Reading a minibinder's interface with a Rathayibacter Ig domain, edit by edit

The starting design is a 94-residue minibinder that lays one strand alongside a strand of its target and rests a helix on the neighboring surface. The target is a bacterial Ig domain-containing protein from Rathayibacter. All structures and outcomes here are model predictions, untested by experiment.

Target sequence: MLDTDGRLLPDAAGTAEPGATVLLVDAADDRRYGAATADATGRWTATALPLPLGRTTVLARSASGASAPASVDLRAPTLIAPDSASAGDVRVLVLADSDADGLELLVDGEPVQALAPGAPVLTTTIDLPAGTHVVGVRYSAPGGRVGAIATSAVTVE

Starting binder sequence: SLERLVTYEIVLRRSDSDDEERFKMARDDDPWKGRGSRDKERARKIAKAVGALLDINDIDPKEYSEILIYRRDNPDERVLFRIDEDGELTLAEE

This is the structural model for those sequences.
Amino acid sequence: MLDTDGRLLPDAAGTAEPGATVLLVDAADDRRYGAATADATGRWTATALPLPLGRTTVLARSASGASAPASVDLRAPTLIAPDSASAGDVRVLVLADSDADGLELLVDGEPVQALAPGAPVLTTTIDLPAGTHVVGVRYSAPGGRVGAIATSAVTVE
Amino acid sequence: SLERLVTYEIVLRRSDSDDEERFKMARDDDPWKGRGSRDKERARKIAKAVGALLDINDIDPKEYSEILIYRRDNPDERVLFRIDEDGELTLAEE
Repeated sequence: MLDTDGRLLPDAAGTAEPGATVLLVDAADDRRYGAATADATGRWTATALPLPLGRTTVLARSASGASAPASVDLRAPTLIAPDSASAGDVRVLVLADSDADGLELLVDGEPVQALAPGAPVLTTTIDLPAGTHVVGVRYSAPGGRVGAIATSAVTVE
Repeated sequence: SLERLVTYEIVLRRSDSDDEERFKMARDDDPWKGRGSRDKERARKIAKAVGALLDINDIDPKEYSEILIYRRDNPDERVLFRIDEDGELTLAEE
């Protein structure tokens, strides 16, 4: 039902009555993560469910019932950043699984740089204007798939 | 839900002055919850990564004697590393 390696926001798929609305919900509190409609063959899909970091158990629910629960333990890379830095000199480190497909560095919610996994410690330097910025990192994969973002605030002087 | 994200402080203490260098580590889980050797191993890796950051800035890691890692919201539970003359990290007792 859920398709992820724990690094990427999961895709989901299953079966239901043709035309049925399927809700993807948290098993514990019914928080809604997504919805899908079953096609003429009774198949449905949903992409990139916005699960929180950590362990989540998901149910697919329709008018006719609920699926067996499926669990994922969603994780992000580790980001190390200074509390403050000079402009043009924001140096950050990323610790990530070496077998991941990819990594993206973000500034203030926008992807700014791809990082190649492989080395145990990845380093990069970012040129940022003065002010407080949020630096982030996430796993990535082909087809535009992404994971959850780890963030840290940096004050640039 | 997202309240489980934890920020760690990483403090490099210089051997020849009172100056400290401070970094934040963004974590996606609570490493103190039900916690043992995995968090100490991760903290060790991060301390080595901070040493690498200092190296790319031409900062000699031998100028620092200790690396202190703790949660921002629980500073009394912490991991201490010492840096030897060769720049190697060793886990210190609390």

On the binder's second strand, R22, K24 and A26 form backbone hydrogen bonds with target D83, A81 and L79, respectively. K24 also makes a salt bridge with target D83. Along the binder's helix, A49 meets target L95, L53 meets target L93, and I56 meets target R91 and T123. Both chains have an L53, and the target's lies against binder L5.

Each trial edits the binder and is compared with the incumbent, the best design so far.

What happens with L to S at position 2, I to L at 10, K to Y at 24 and A to L at 49? Result: the set is expected to hurt, and the start remains the incumbent. The variant has no reliable placement on the target. Tyrosine cannot reproduce K24's salt bridge to target D83, a possible cost, but any of the edits could be responsible.

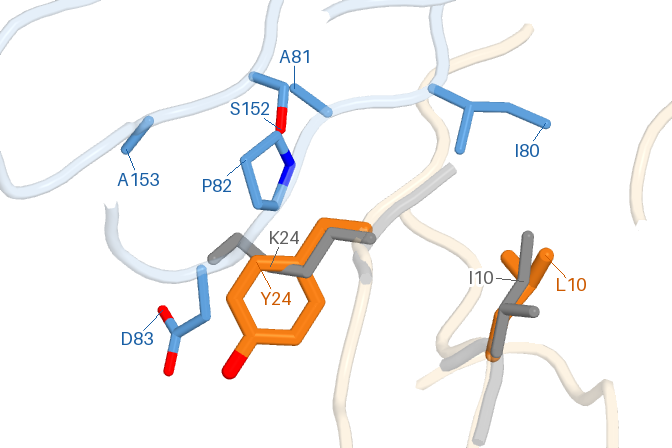
K to Y at 24 and I to L at 10 near target I80, A81 and D83, with old side chains gray, new ones orange and target residues blue. In every panel, a dashed line is a polar contact in that particular model; the text counts only contacts that most of the models share.

How does L to F at position 53, in the helix, fare alone? Result: it is disfavored by the calculation and dropped. The leucine rests against target L93, whereas with phenylalanine the model cannot settle on a binding mode. Both are hydrophobic, so the likely difficulty is fitting a larger, rigid ring.

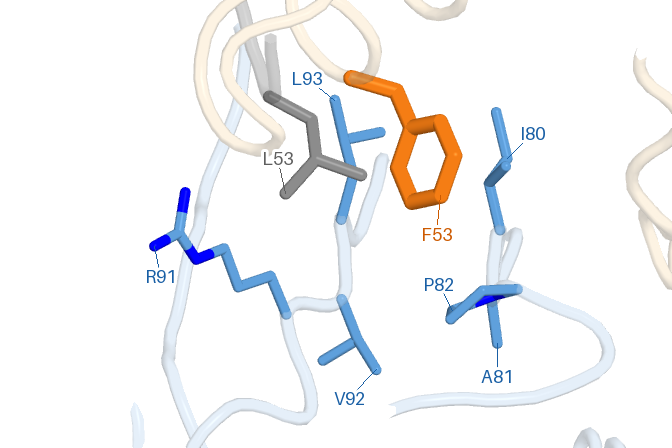
L to F at 53 near target I80, P82 and L93.

What about I to N at position 10, in the first strand? Result: the variant is predicted to bind worse and is set aside. Isoleucine contacts target I80, and asparagine leaves the complex uncertain. A polar side chain may suit neither that nonpolar neighbor nor the binder's own sheet.

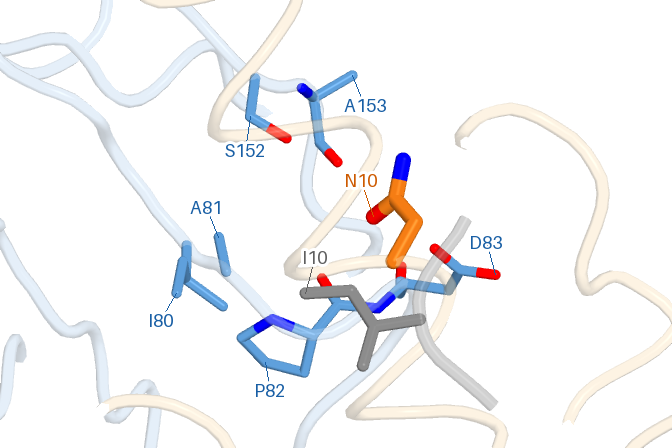
I to N at 10, overlaid on the earlier pose, near target I80 and P82.

What follows from L to M at position 5 with A to I at 49? Result: the pair is superior by the score and enters the incumbent. M5 keeps the contact with target L53 and also reaches target A150, while I49 puts a larger hydrophobic group against target L95. Either could supply the gain, which comes even though binder I10 eases off target I80.

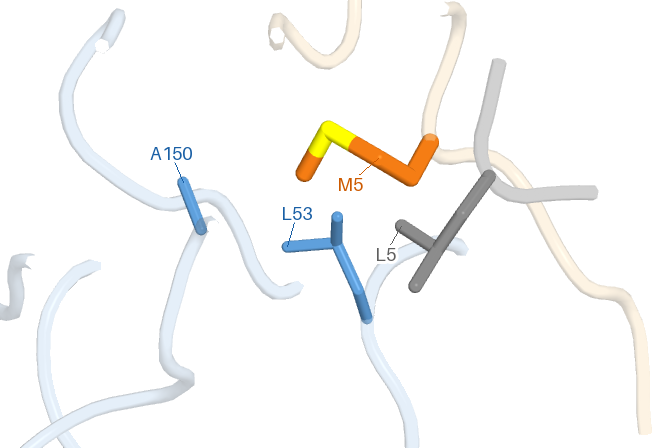
L to M at 5 beside target L53 and A150.

How does R to G at position 27, in the second strand, compare? Result: it is predicted to be beneficial and is kept. Arginine lies against target T78, while glycine only grazes that residue and its surroundings. Removing bulk may let the chains settle together, although the contacts offer no clear explanation.

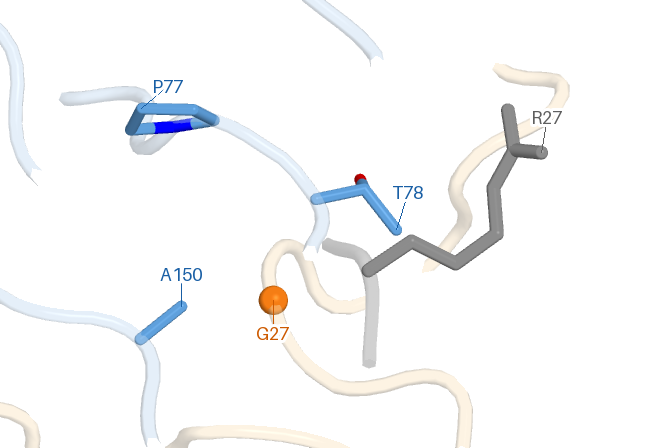
R to G at 27 near target P77, T78 and A150.

What do K to F at position 33, in a loop, and N to D at 57, in the helix, do together? Result: they are strongly disfavored, and neither is kept. Position 33 has no lasting target contact either way, and D57 loses asparagine's light touch on target R91. Binder I56 also gives up its backbone hydrogen bond to R91 and its contact with target T123, suggesting that this end of the helix loosens.

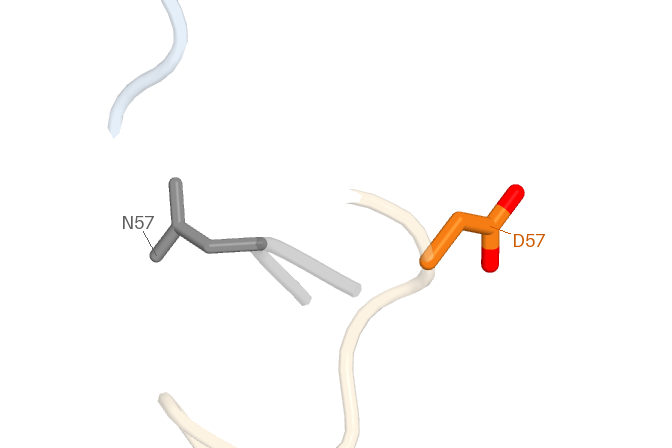
N to D at 57, with the old binder overlaid on the new pose and no target residue close enough to draw.

Suppose the edits are L to Y at position 2, E to Y at 3, A to L at 26 and L to Y at 53? Result: the variant is predicted to bind much worse and is discarded. No dependable complex emerges. Every edit adds bulk, near target P52 and L53, along the paired strand or beside target L93, so crowding is plausible but cannot be traced to one site.

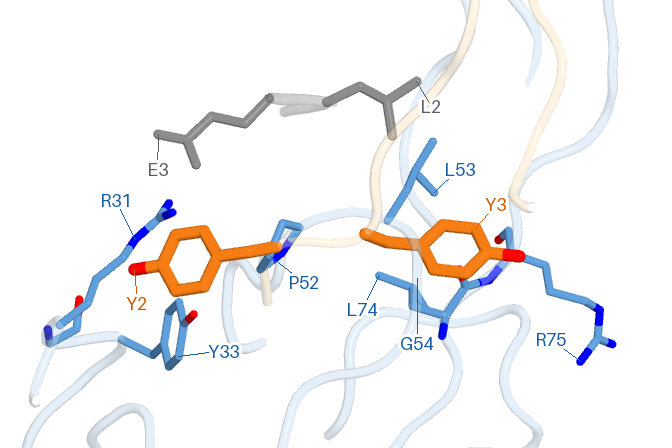
L to Y at 2 and E to Y at 3, overlaid on the earlier pose, near target P52, L53 and G54.

What comes of I to L at position 10 with R to V at 22? Result: the pair is far inferior by the score, so the incumbent stays. V22 preserves the backbone pairing with target D83 but removes a positive charge beside that acid. L10 loses isoleucine's faint contact with target I80, and binder M5 and D28 lose their links to target A150 and A76. Lost charge or a disturbed binder sheet could each contribute.

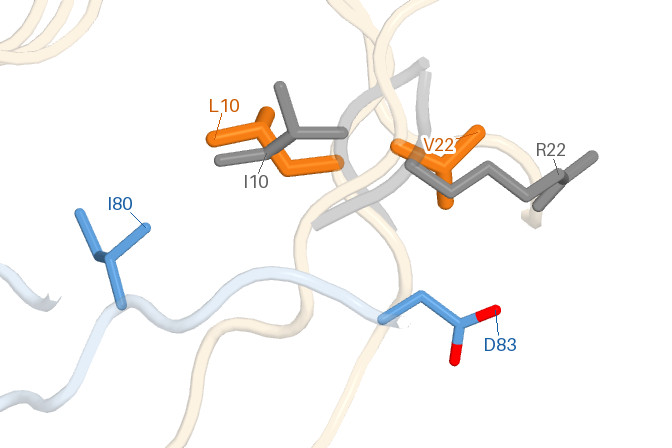
R to V at 22 and I to L at 10 near target D83 and I80.

How does the design respond to A to V at position 26? Result: the edit is expected to help and is carried forward. The backbone hydrogen bond with target L79 persists, and no new contact accounts for the gain. Valine branches at its beta carbon, a shape that favors strands, so it may steady the pairing.

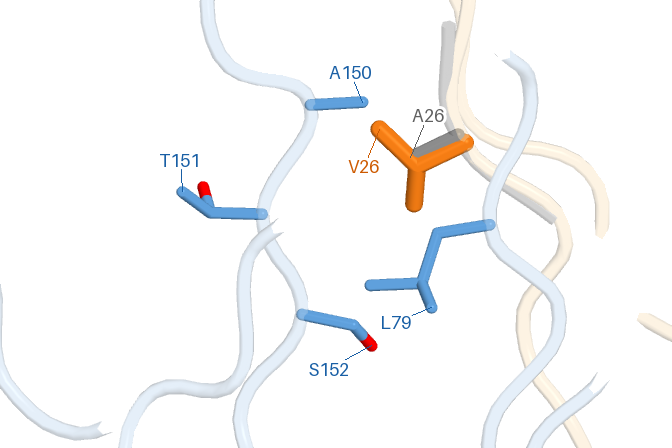
A to V at 26 near target L79, A150 and T151.

What is the effect of E to N at position 3, D to P at 28, D to E at 29 and I to F at 56? Result: the calculation favors the set, and it joins the incumbent. N3 now sits against target L53. P28 keeps touching target A76 but loses the hydrogen bond to it and the contact with target R75, and E29 has no regular partner. F56 adds target L93 and T124 to the R91 and T123 that isoleucine covers. That broader coverage may help, though this trial cannot separate the edits.

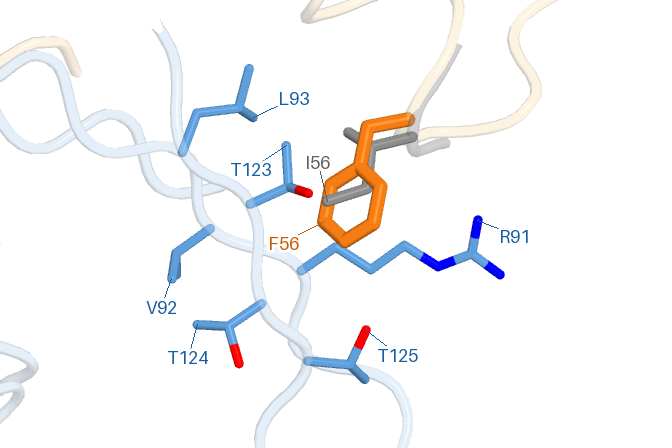
I to F at 56 among target R91, L93, T123 and T124.

And F to Q at position 56 by itself? Result: it is predicted to be deleterious, so phenylalanine stays. Glutamine gains hydrogen bonds to target T123 and the backbone of T124, but no longer packs against T124. A broad nonpolar surface appears to be worth more here than polar bonds, which must compete with water.

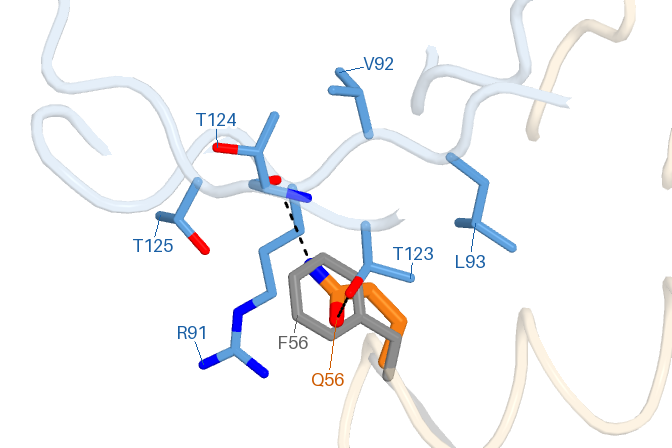
F to Q at 56 among target R91, L93, T123 and T124.

What happens with L to I at position 12, S to K at 15, P to E at 31 and N to Q at 57? Result: this variant is predicted to bind better and becomes the incumbent. Positions 12 and 15 stay clear of the target. E31 gives up proline's contact with target T78, while binder W32 now packs there and forms a hydrogen bond. Q57, longer than asparagine, hydrogen-bonds to the backbone of target R91, and binder R22 gains a salt bridge with target D83. Any of these shifts could matter.

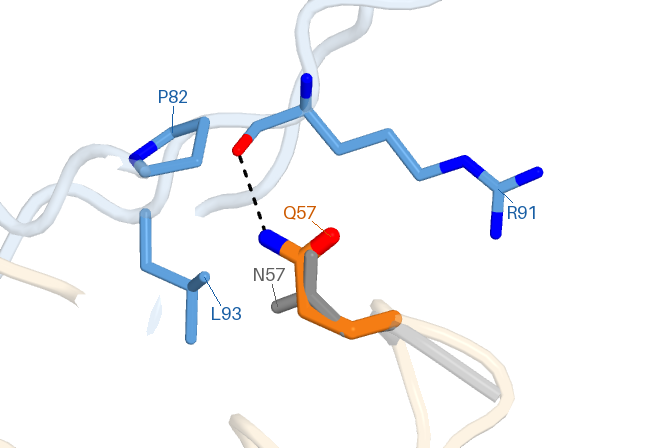
N to Q at 57 near target P82, R91 and L93.

How do N to F at position 3, L to V at 53, F to L at 56 and Q to K at 57 fare? Result: they are expected to hurt greatly and are not retained. F3 loses the backbone pairing that N3 now has with target L53, and the shorter V53 only brushes target I80 and L93. L56 misses target T123 and T124. K57 lacks glutamine's hydrogen bond to target R91, whose positive charge may repel it. With losses so widespread, no single edit stands out.

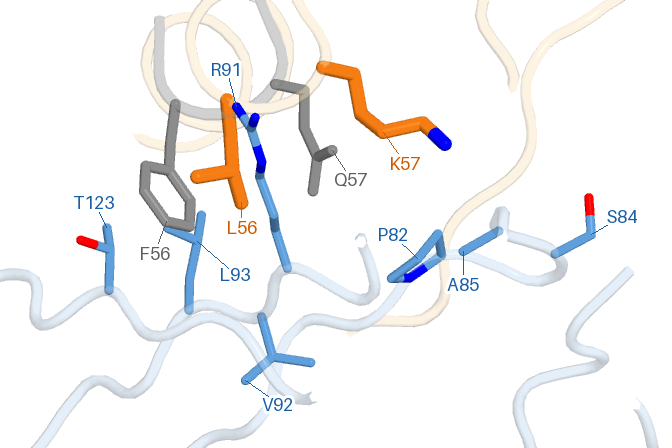
F to L at 56 and Q to K at 57 near target A85, R91, L93 and T123.

What about F to M at position 23 with L to Y at 53? Result: the pair is heavily disfavored by the calculation and left behind. F23 sits snugly on target A81 and P82, which M23 merely skims. Y53 keeps target I80 and L93 and adds P82, but binder A52 leaves target V121. The lost ring at 23, or a ring at 53 nudging the helix, could be the cause.

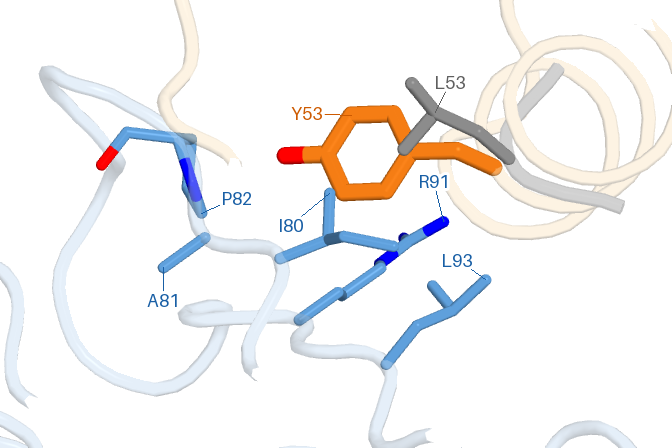
L to Y at 53 near target I80, P82 and L93.

Where do E to K at position 9 and V to T at 26 leave the design? Result: the pair is predicted to be neutral, and the incumbent stands. K9 removes a like charge near target D83 but finds no partner. T26 keeps the pairing with target L79 and valine's current contact with target A150, and adds a hydrogen bond to the backbone of target T151. Threonine's similar branching may explain the tolerance, though the edits could also offset each other.

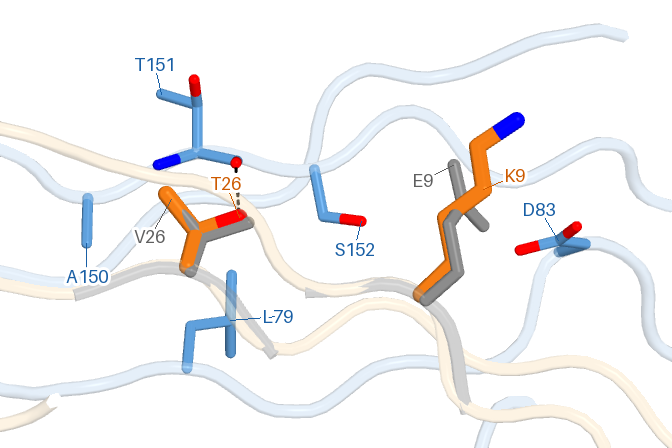
V to T at 26 and E to K at 9 near target L79, D83, A150 and T151.

The overall best design is the incumbent formed when Q57 and its companion edits enter. It is predicted to bind far better than the start, with a confidently modelled interface.

Final binder sequence: SLNRMVTYEIVIRRKDSDDEERFKMVGPEDEWKGRGSRDKERARKIAKIVGALLDFQDIDPKEYSEILIYRRDNPDERVLFRIDEDGELTLAEE

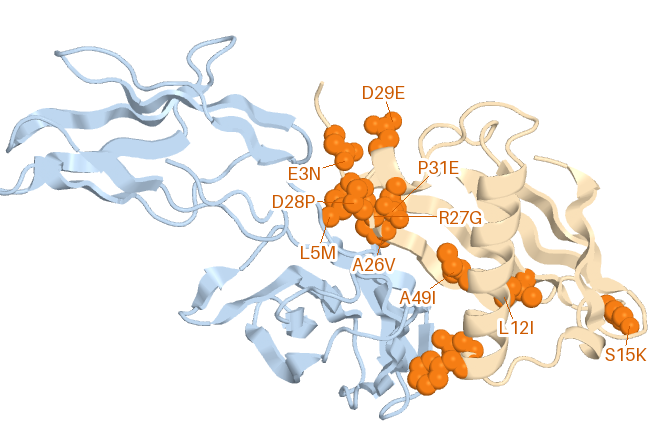
The whole final complex, with the target pale blue, the binder pale orange and side chains that differ from the start as orange spheres.

For this target, the predictions favor a binder strand paired with target L79, A81 and D83. The best design has positive R22 and K24 beside target D83 and aromatic F23 over target A81 and P82. Single edits support a beta-branched residue at binder position 26 and glycine over arginine at 27.

On the helix, the predictions favor leucine at 53 against target I80 and L93, and a broad hydrophobic side chain at 56 across target R91, L93, T123 and T124. Binder N3, M5, I49 and Q57 engage target L53, A150, L95 and R91, respectively, though each has support only as part of a group.

The calculations argue against a ring at binder position 53, asparagine at 10 and glutamine at 56. More tentatively, they discourage leucine at 10 and removing the positive charges beside target D83. Extra hydrogen bonds alone do not ensure better predicted binding.